The target was a phosphoglycerate mutase family protein from Butyrivibrio proteoclasticus.

Target sequence: MGLVFYEKNREDIMKIYFARHGQTDWNILRKVQGTTDIPLNETGMLQANELCQYLQDNHISFAKIYTSYQIRARQTAQIIDWHFHTGFEVVNGLEEMNLGLFEALDNILEQYDTSSDQNLLIISHGAVIMTLIAMNNNIPFEQSHTIAVENARPIEFTIEELYEIKRRLN

Starting binder sequence: MNKDSKYSEKTQLALFKYFFKLGQSLLESDIDEEVLENEDVQNLIKMFEKYDVDELENLTDEEFEKESKVLSKALKILGEYFFD

The two are predicted to dock like this:
Amino acid sequence: MGLVFYEKNREDIMKIYFARHGQTDWNILRKVQGTTDIPLNETGMLQANELCQYLQDNHISFAKIYTSYQIRARQTAQIIDWHFHTGFEVVNGLEEMNLGLFEALDNILEQYDTSSDQNLLIISHGAVIMTLIAMNNNIPFEQSHTIAVENARPIEFTIEELYEIKRRLN
Amino acid sequence: MNKDSKYSEKTQLALFKYFFKLGQSLLESDIDEEVLENEDVQNLIKMFEKYDVDELENLTDEEFEKESKVLSKALKILGEYFFD
């Protein structure tokens, strides 16, 4: 018993799933999004339904959905919630490239027994998820743009992975 | 609350530096002129002319608050353009 790795199966521990909101007609037309909020387009609604199907096909369950405040994220969450009936909640700090991301995650997690196997779904944004993937895998910044974040695929993190990311940033 | 002039949240500073570098990289890419003409993106370009990433830890609390808003506003635009 010289070196013992403490290890649980991923299926037996709490996971946080991050998923992008679906597409909007927003393209290069956005100047400043201050008071303007663009809803999902037809493709974005299809993507949200595809995400929902992916979650069902892979038997991914979660206790609740959390979403950024943009209408496109809320609509994505609503489409998932129509099938899963978990409820969803808007949380500040989940929007694109927010410096308070980890404070938002800490506040969410305070409501749960993180030693449980209850999962959460977070509807967020592409660069947030790309950044988390890069940090979790020690991918150098210069290579981070090569990470593809698909709309219809959730990205799974354990609580320990998120804590390790936070620890490395400090 | 506490008016300490140093940044007390290491995580926020580290994310700020990471996003600062990401913004520099995105602006080196081919970007439609309409996106570059956006006021928030233009303010980010001015910030990059003013600071190097290694100078960000020396910002006062007031400077950090102001510059982090400049960065966040621009990266919301660029992140949506490139990744959403």
């Amino acid at each position: 018993m010289g070196l013992v790795f403490y290890e649980k199966n991923r299926e037996d521990i709490m996971k946080i799933y991050f998923a992008r909101h679906g597409q909007t007609d927003w393209n290069i037309l956005r100047k400043v999004q201050g008071t303007t909020d663009i809803p999902l387009n037809e493709t974005g609604m299809l993507q949200a339904n595809e995400l929902c199907q992916y979650l069902q096909d892979n038997h991914i369950s979660f206790a609740k959905i959390y979403t950024s405040y943009q209408i496109r994220a809320r609509q994505t969450a609503q489409i998932i919630d129509w099938h899963f009936h978990t409820g969803f909640e808007v949380v500040n700090g989940l929007e694109e490239m927010n410096l308070g991301l980890f404070e938002a995650l800490d506040n969410i997690l305070e409501q749960y027994d993180t030693s449980s196997d209850q999962n959460l779904l977070i509807i967020s944004h592409g660069a947030v998820i790309m950044t988390l993937i890069a940090m979790n895998n020690n991918i150098p910044f210069e290579q981070s743009h090569t990470i593809a974040v698909e709309n219809a695929r959730p990205i799974e993190f354990t609580i320990e992975e998120l804590y390790e990311i936070k620890r490395r940033l400090n | 609350m506490n008016k300490d002039s140093k940044y007390s949240e290491k995580t926020q500073l580290a994310l700020f530096k990471y996003f600062f570098k990401l913004g520099q990289s995105l602006l080196e890419s081919d970007i439609d002129e309409e996106v570059l003409e956006n006021e928030d993106v233009q303010n980010l370009i001015k910030m990059f002319e003013k600071y190097d990433v290694d100078e960000l830890e020396n910002l006062t609390d007031e400077e950090f608050e102001k510059e982090s808003k400049v960065l966040s506003k621009a990266l919301k635009i660029l992140g949506e353009y490139f990744f959403d």

Every structure and binding outcome here was predicted by computation, and none was measured.

## Candidate 1

Three edits, L to A at position 22, L to R at position 75 and I to F at position 77, were together expected to reduce affinity. The binder's L22 and L75 had rested against target M97, and its I77 against target V32. The candidate could not be placed reliably on the target. Shrinking one of M97's nonpolar partners and charging the other may have hurt, but the starting design stayed in place with no single edit shown to be responsible.

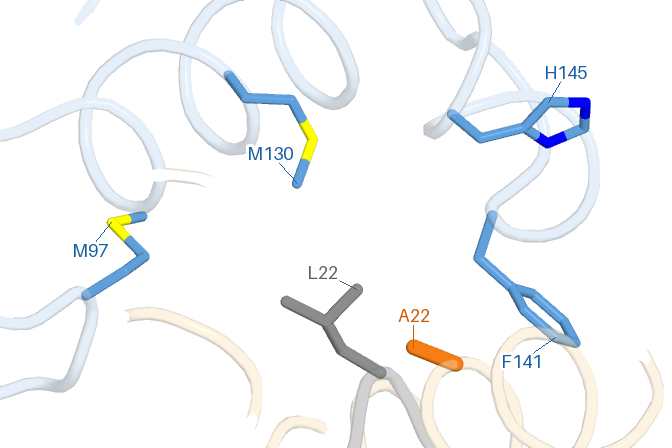
L to A at position 22, near target M97, M130, F141 and H145, with the old side chain gray, the new one orange and target residues blue. Throughout, dashed lines are the polar contacts of just the one model drawn; only those that persist from model to model count as bonds in the text.

## Candidate 2

S to A at position 68 left predicted affinity about the same. Both side chains only grazed target L99, suggesting that the serine hydroxyl contributed little. Binder S8 gained a hydrogen bond to target E103 without evident benefit, and the edit was not kept.

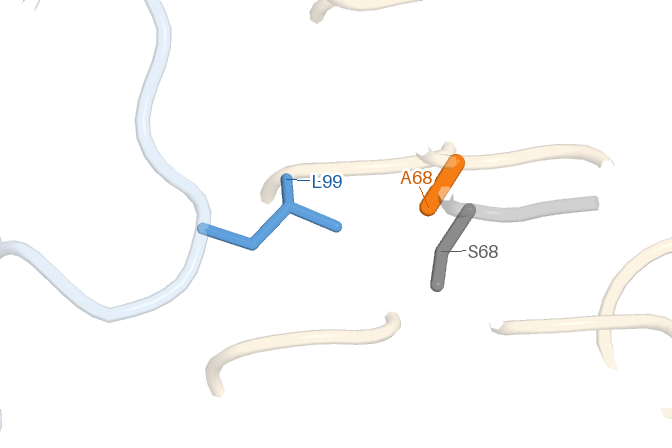
S to A at position 68, with target L99.

## Candidate 3

With D to K at position 4, the binder was predicted to bind about as tightly as before. Neither residue made lasting contact with the target from this loop, which probably explained why reversing the charge mattered so little. The starting design was retained.

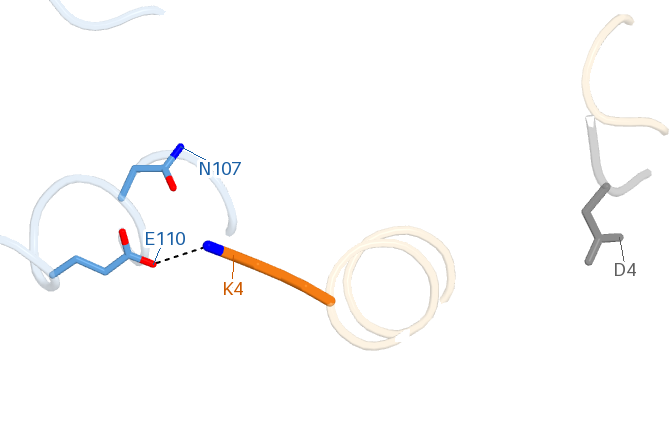
D to K at position 4, with target N107 and E110 and the old binder overlaid on the new pose.

## Candidate 4

E to T at position 9 and E to N at position 34 made no appreciable difference to predicted affinity. Two negative charges were removed, but neither position engaged the target consistently before or after. Both edits were dropped.

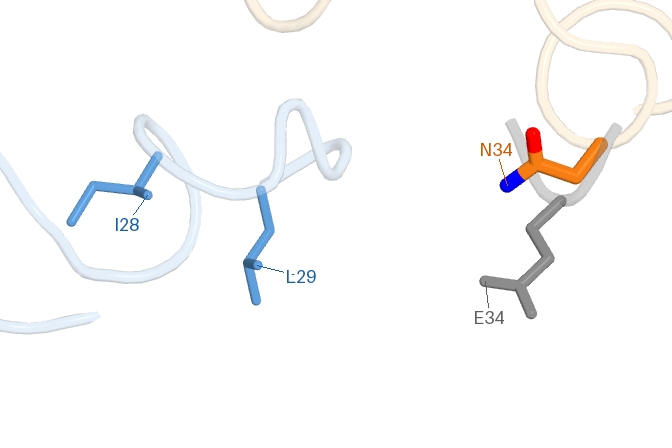
E to N at position 34, with target I28 and L29.

## Candidate 5

The candidate with T to P at position 11 and E to R at position 80 was predicted to bind more weakly. Binder T11 had touched target F102 and K166 and hydrogen-bonded to N170, while binder E80 had formed a salt bridge with target R72. No dependable pose emerged. Proline can disrupt a helix, and arginine could repel R72, so either edit might have contributed. Neither was kept.

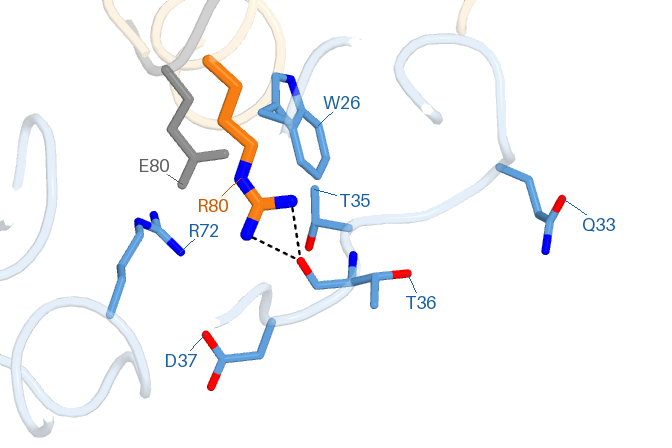
E to R at position 80, with target W26, Q33, D37 and R72.

## Candidate 6

F to K at position 19 and F to G at position 83 gave much lower predicted affinity. Binder F19 had lain against target M97, L99 and T131, and binder F83 against target G126, A127 and M130. The new pose was uncertain. Putting a charge on one largely nonpolar patch and stripping the side chain from another plausibly removed important packing. The starting design remained the best design so far.

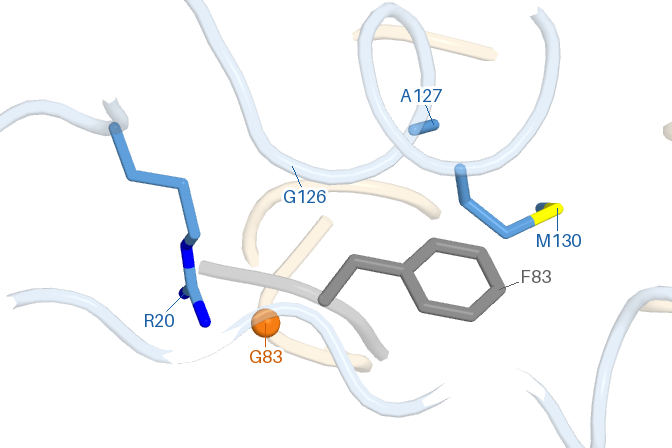
F to G at position 83, with target R20, G126, A127 and M130 and the variant overlaid on the earlier pose.

## Candidate 7

L to W at position 22 was expected to enhance affinity greatly. In the binder's first helix, leucine had contacted target M97, whereas tryptophan reached target M130 and F141. Its broad ring probably covered this hydrophobic surface more fully. Elsewhere, binder Y7 settled against target L99 and F102 and binder S5 hydrogen-bonded to target E103, while binder T11, A14 and F16 lost some packing. This became the best design so far.

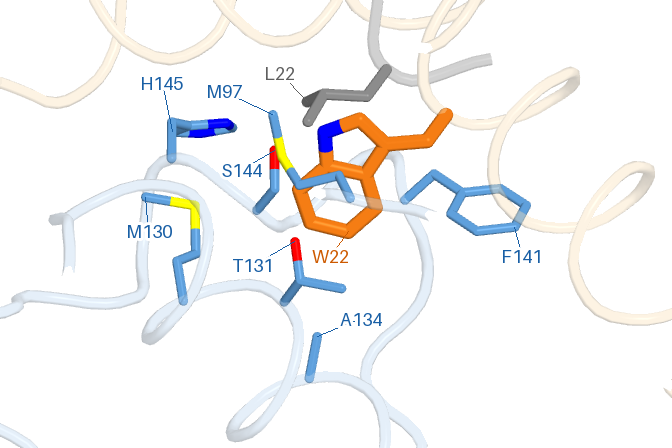
L to W at position 22, with target M97, M130, T131, A134 and F141.

## Candidate 8

Combining I to S at position 77 with F to L at position 83 was expected to make a far weaker binder. Local contacts did not explain the drop: serine still met target V32, and leucine still met target A127 and M130. However, the pose shifted, and binder S5, K6 and Y7 lost contacts with target E103, E110 and L99, respectively. The smaller side chains may have seated the binder less well, and both edits were discarded.

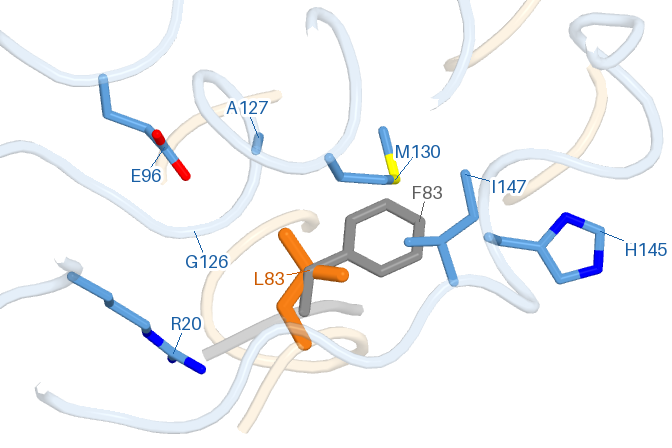
F to L at position 83, with target R20, G126, A127 and M130.

## Candidate 9

Predicted affinity was higher with L to F at position 26 and F to Y at position 83. Binder L26 had made no consistent contact, but phenylalanine reached target M97. Binder Y83 preserved the ring's contacts with target A127 and M130, added G126, and hydrogen-bonded to target R20 through its own backbone and to the backbone of target S144. Extra nonpolar packing and the new hydroxyl could each have helped. Both edits were carried forward.

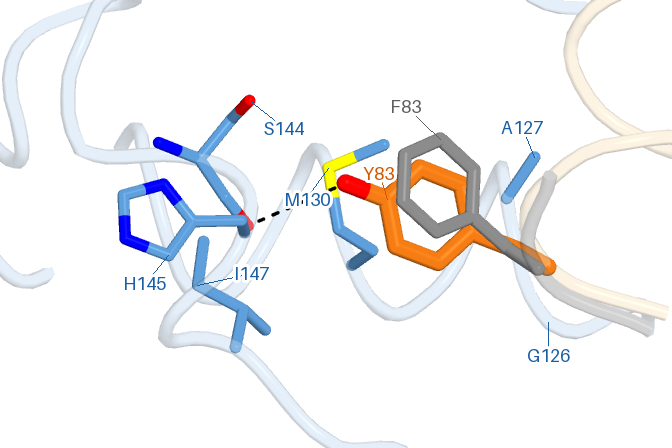
F to Y at position 83, with target G126, A127, M130 and S144.

## Candidate 10

A to S at position 14, Y to P at position 81 and Y to S at position 83 were predicted to make binding much weaker. Binder Y81 had lain against target R30 and V32. In a shifted pose, P81 instead met target A127 and M130, where binder Y83 had been, and S83 only brushed target Q33. Binder S14 gained a hydrogen bond to the backbone of target L169. Losing both rings and introducing a helix-breaking proline probably unsettled the binder's last helix, and the candidate was set aside.

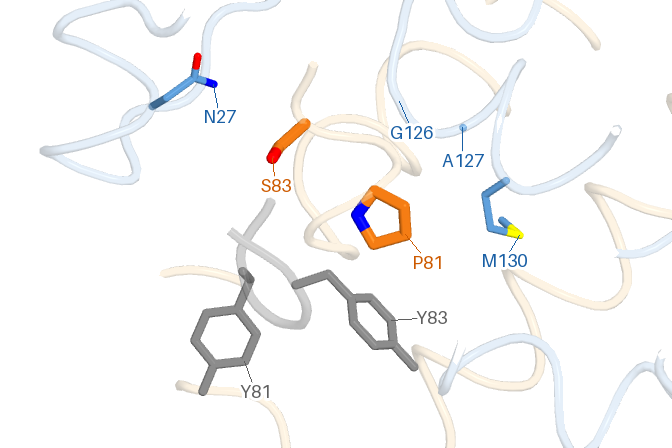
Y to S at position 83 and Y to P at position 81, with target N27, G126, A127 and M130 and the old binder overlaid on the new pose.

## Candidate 11

K to Y at position 21 and D to S at position 84 lowered predicted affinity. Tyrosine touched target F141, as lysine had. At the binder's end, serine still hydrogen-bonded to target N27 and G126, but exchanged aspartate's backbone bond to target R20 for one to H21. Losing a negative side chain near R20 may have mattered, although the contacts gave no clear explanation. The edits were not adopted.

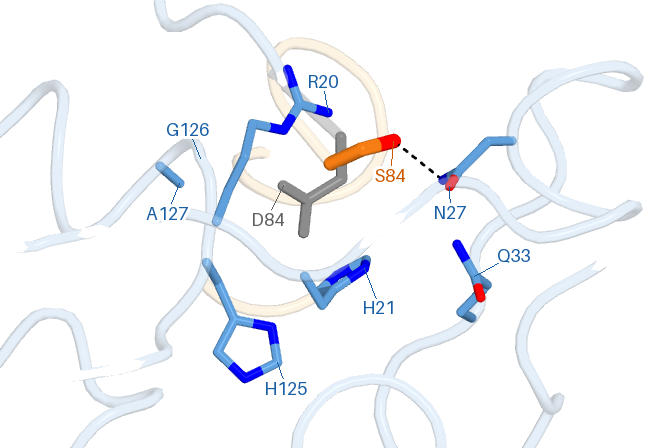
D to S at position 84, with target R20, H21, N27 and G126.

## Candidate 12

The candidate carrying L to I at position 15, K to Q at position 21 and S to E at position 25 was predicted to bind more tightly. Binder I15 kept leucine's contacts with target L99, F102 and L169 and added N98, while binder Q21 stayed against target F141. Binder E25 lay along target F141 and E142, reaching further than serine had. Binder W22 also gained target T131 and A134, and binder F26 gained target M130, suggesting a snugger fit along the helix. This became the best design so far.

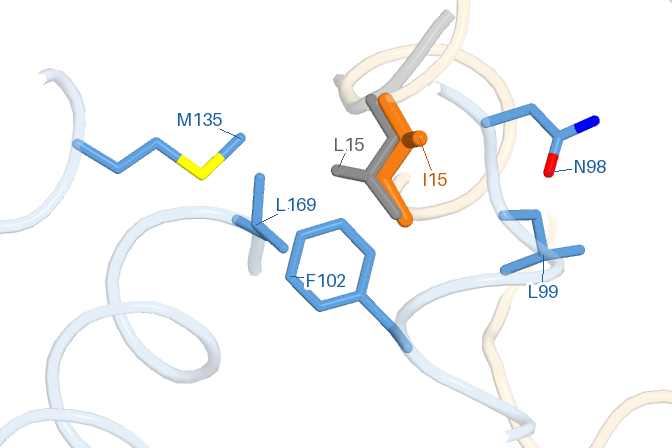
L to I at position 15, with target N98, L99, F102 and L169.

## Candidate 13

S to A at position 5, Q to Y at position 12 and I to F at position 15 were expected to reduce affinity sharply. Alanine lost binder S5's hydrogen bond to target E103, although binder Y12 formed one instead. Binder F15 reached target M135 and K166 but left N98, while binder F19 lost target M135 and binder W22 lost target T131. The added bulk may have displaced well-fitted neighbours. None of the edits was kept.

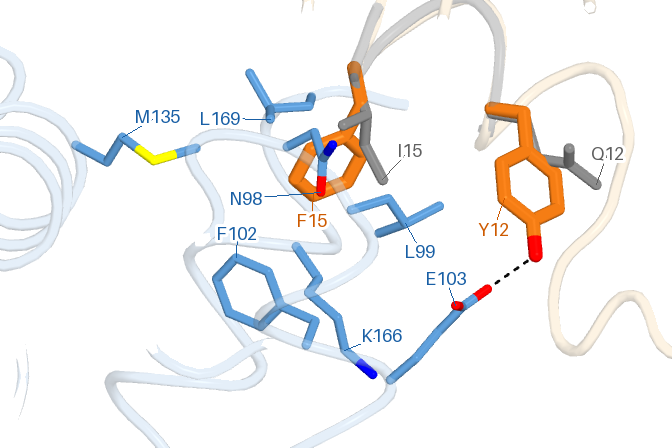
I to F at position 15 and Q to Y at position 12, with target N98, L99, F102, E103 and M135.

## Candidate 14

Predicted affinity was far lower after F to H at position 19, K to S at position 76 and D to H at position 84. Binder H19 retained target M97 and N98 but lost F102, T131 and M135, perhaps because a smaller, polar ring suited that patch poorly. Serine gave up binder K76's salt bridge with target E96, and binder H84 lacked aspartate's hydrogen bond to target G126. These effects could not be separated, and the best design so far stood.

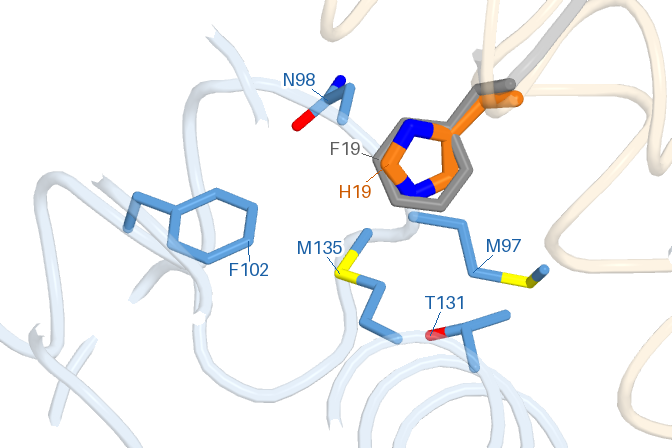
F to H at position 19, with target M97, N98, F102, T131 and M135.

## Candidate 15

Q to K at position 21 left predicted affinity essentially unchanged. Both long side chains lay against target F141, apparently regardless of charge. This reversal suggested that candidate 12 owed its predicted gain mainly to position 15, position 25 or both. Glutamine was retained.

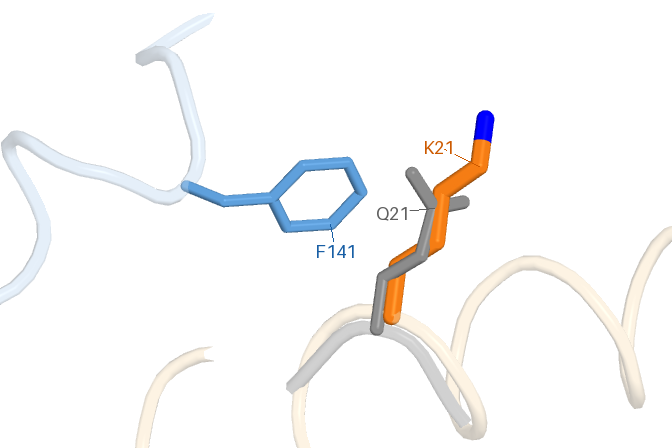
Q to K at position 21, with target F141.

## Candidate 16

With E to Q at position 25 and F to N at position 26, the design was expected to be a weaker binder. Glutamine preserved the contacts with target F141 and E142, but asparagine lost phenylalanine's hold on target M97 and M130. Binder W22 also lost target T131, A134 and S144. The short, polar residue at position 26 seemed the likelier cause, though it was not tested alone. Both edits were dropped.

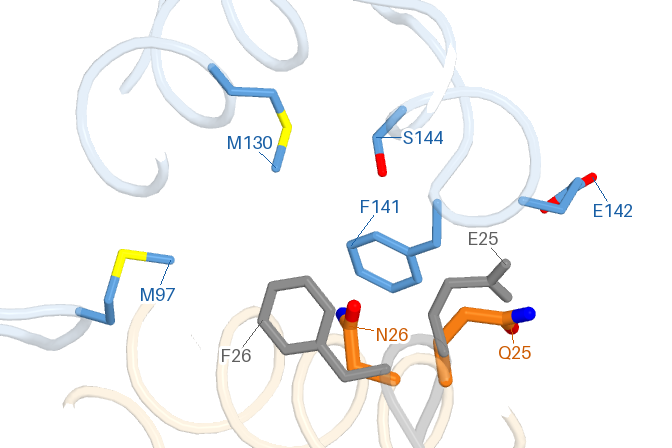
E to Q at position 25 and F to N at position 26, with target M97, M130, F141 and E142.

## Candidate 17

Y to V at position 7, V to Y at position 35 and S to N at position 72 resulted in lower predicted affinity. Binder Y7 had spanned target L99, F102, E103 and D106, hydrogen-bonding to D106, whereas valine reached only L99. Binder Y35 gained contacts along target R30, K31 and V32, and binder N72 met target N98. These additions apparently did not offset the loss of the ring at position 7, and the edits were not kept.

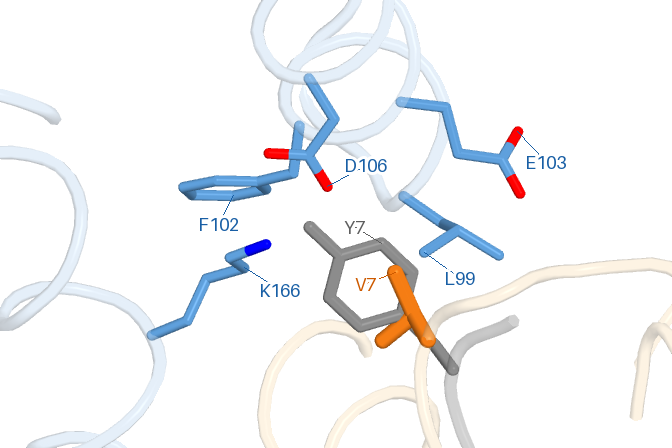
Y to V at position 7, with target L99, F102, E103 and D106.

## What the predictions favored

Candidate 12 was the best design overall, predicted to bind far more tightly than the starting design. It carried I15, Q21, W22, E25, F26 and Y83 as its changed residues.

Final binder sequence: MNKDSKYSEKTQLAIFKYFFQWGQEFLESDIDEEVLENEDVQNLIKMFEKYDVDELENLTDEEFEKESKVLSKALKILGEYFYD

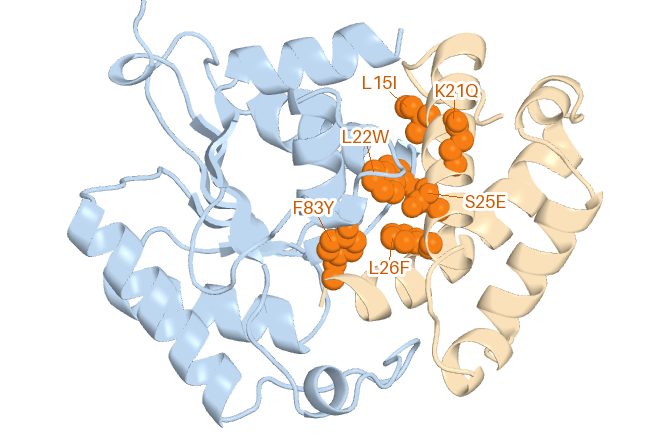
The final complex, with the target pale blue, the binder pale orange and side chains that differ from the start as orange spheres.

The predictions favored aromatic side chains along the binder's first helix, covering target M97, F102, M130, M135 and F141. Tryptophan at binder position 22 had the clearest support, as the only lone edit to raise predicted affinity. The evidence for F19 and F26 beside it, and for a medium-sized aliphatic residue at position 15, came from combined edits. Position 21 accepted glutamine or lysine, and glutamate at 25 lay along target F141 and E142.

On either side of this core, the models favored binder Y7 against target L99, F102 and D106, and binder Y83 against target A127 and M130 with a hydrogen bond to the S144 backbone. Polar support came from binder K76 pairing with target E96, binder E80 meeting target Q33, and binder D84 bonding to target H21 and G126.

Changes to avoid, judging from combined edits with lower predicted affinity, were polar or charged residues at binder positions 19 and 26, smaller residues at 7, 22 and 83, added bulk at 15, and proline in the contacting helices. Edits at positions 4, 9, 34 and 68, which had little or no contact with the target, offered no predicted gain.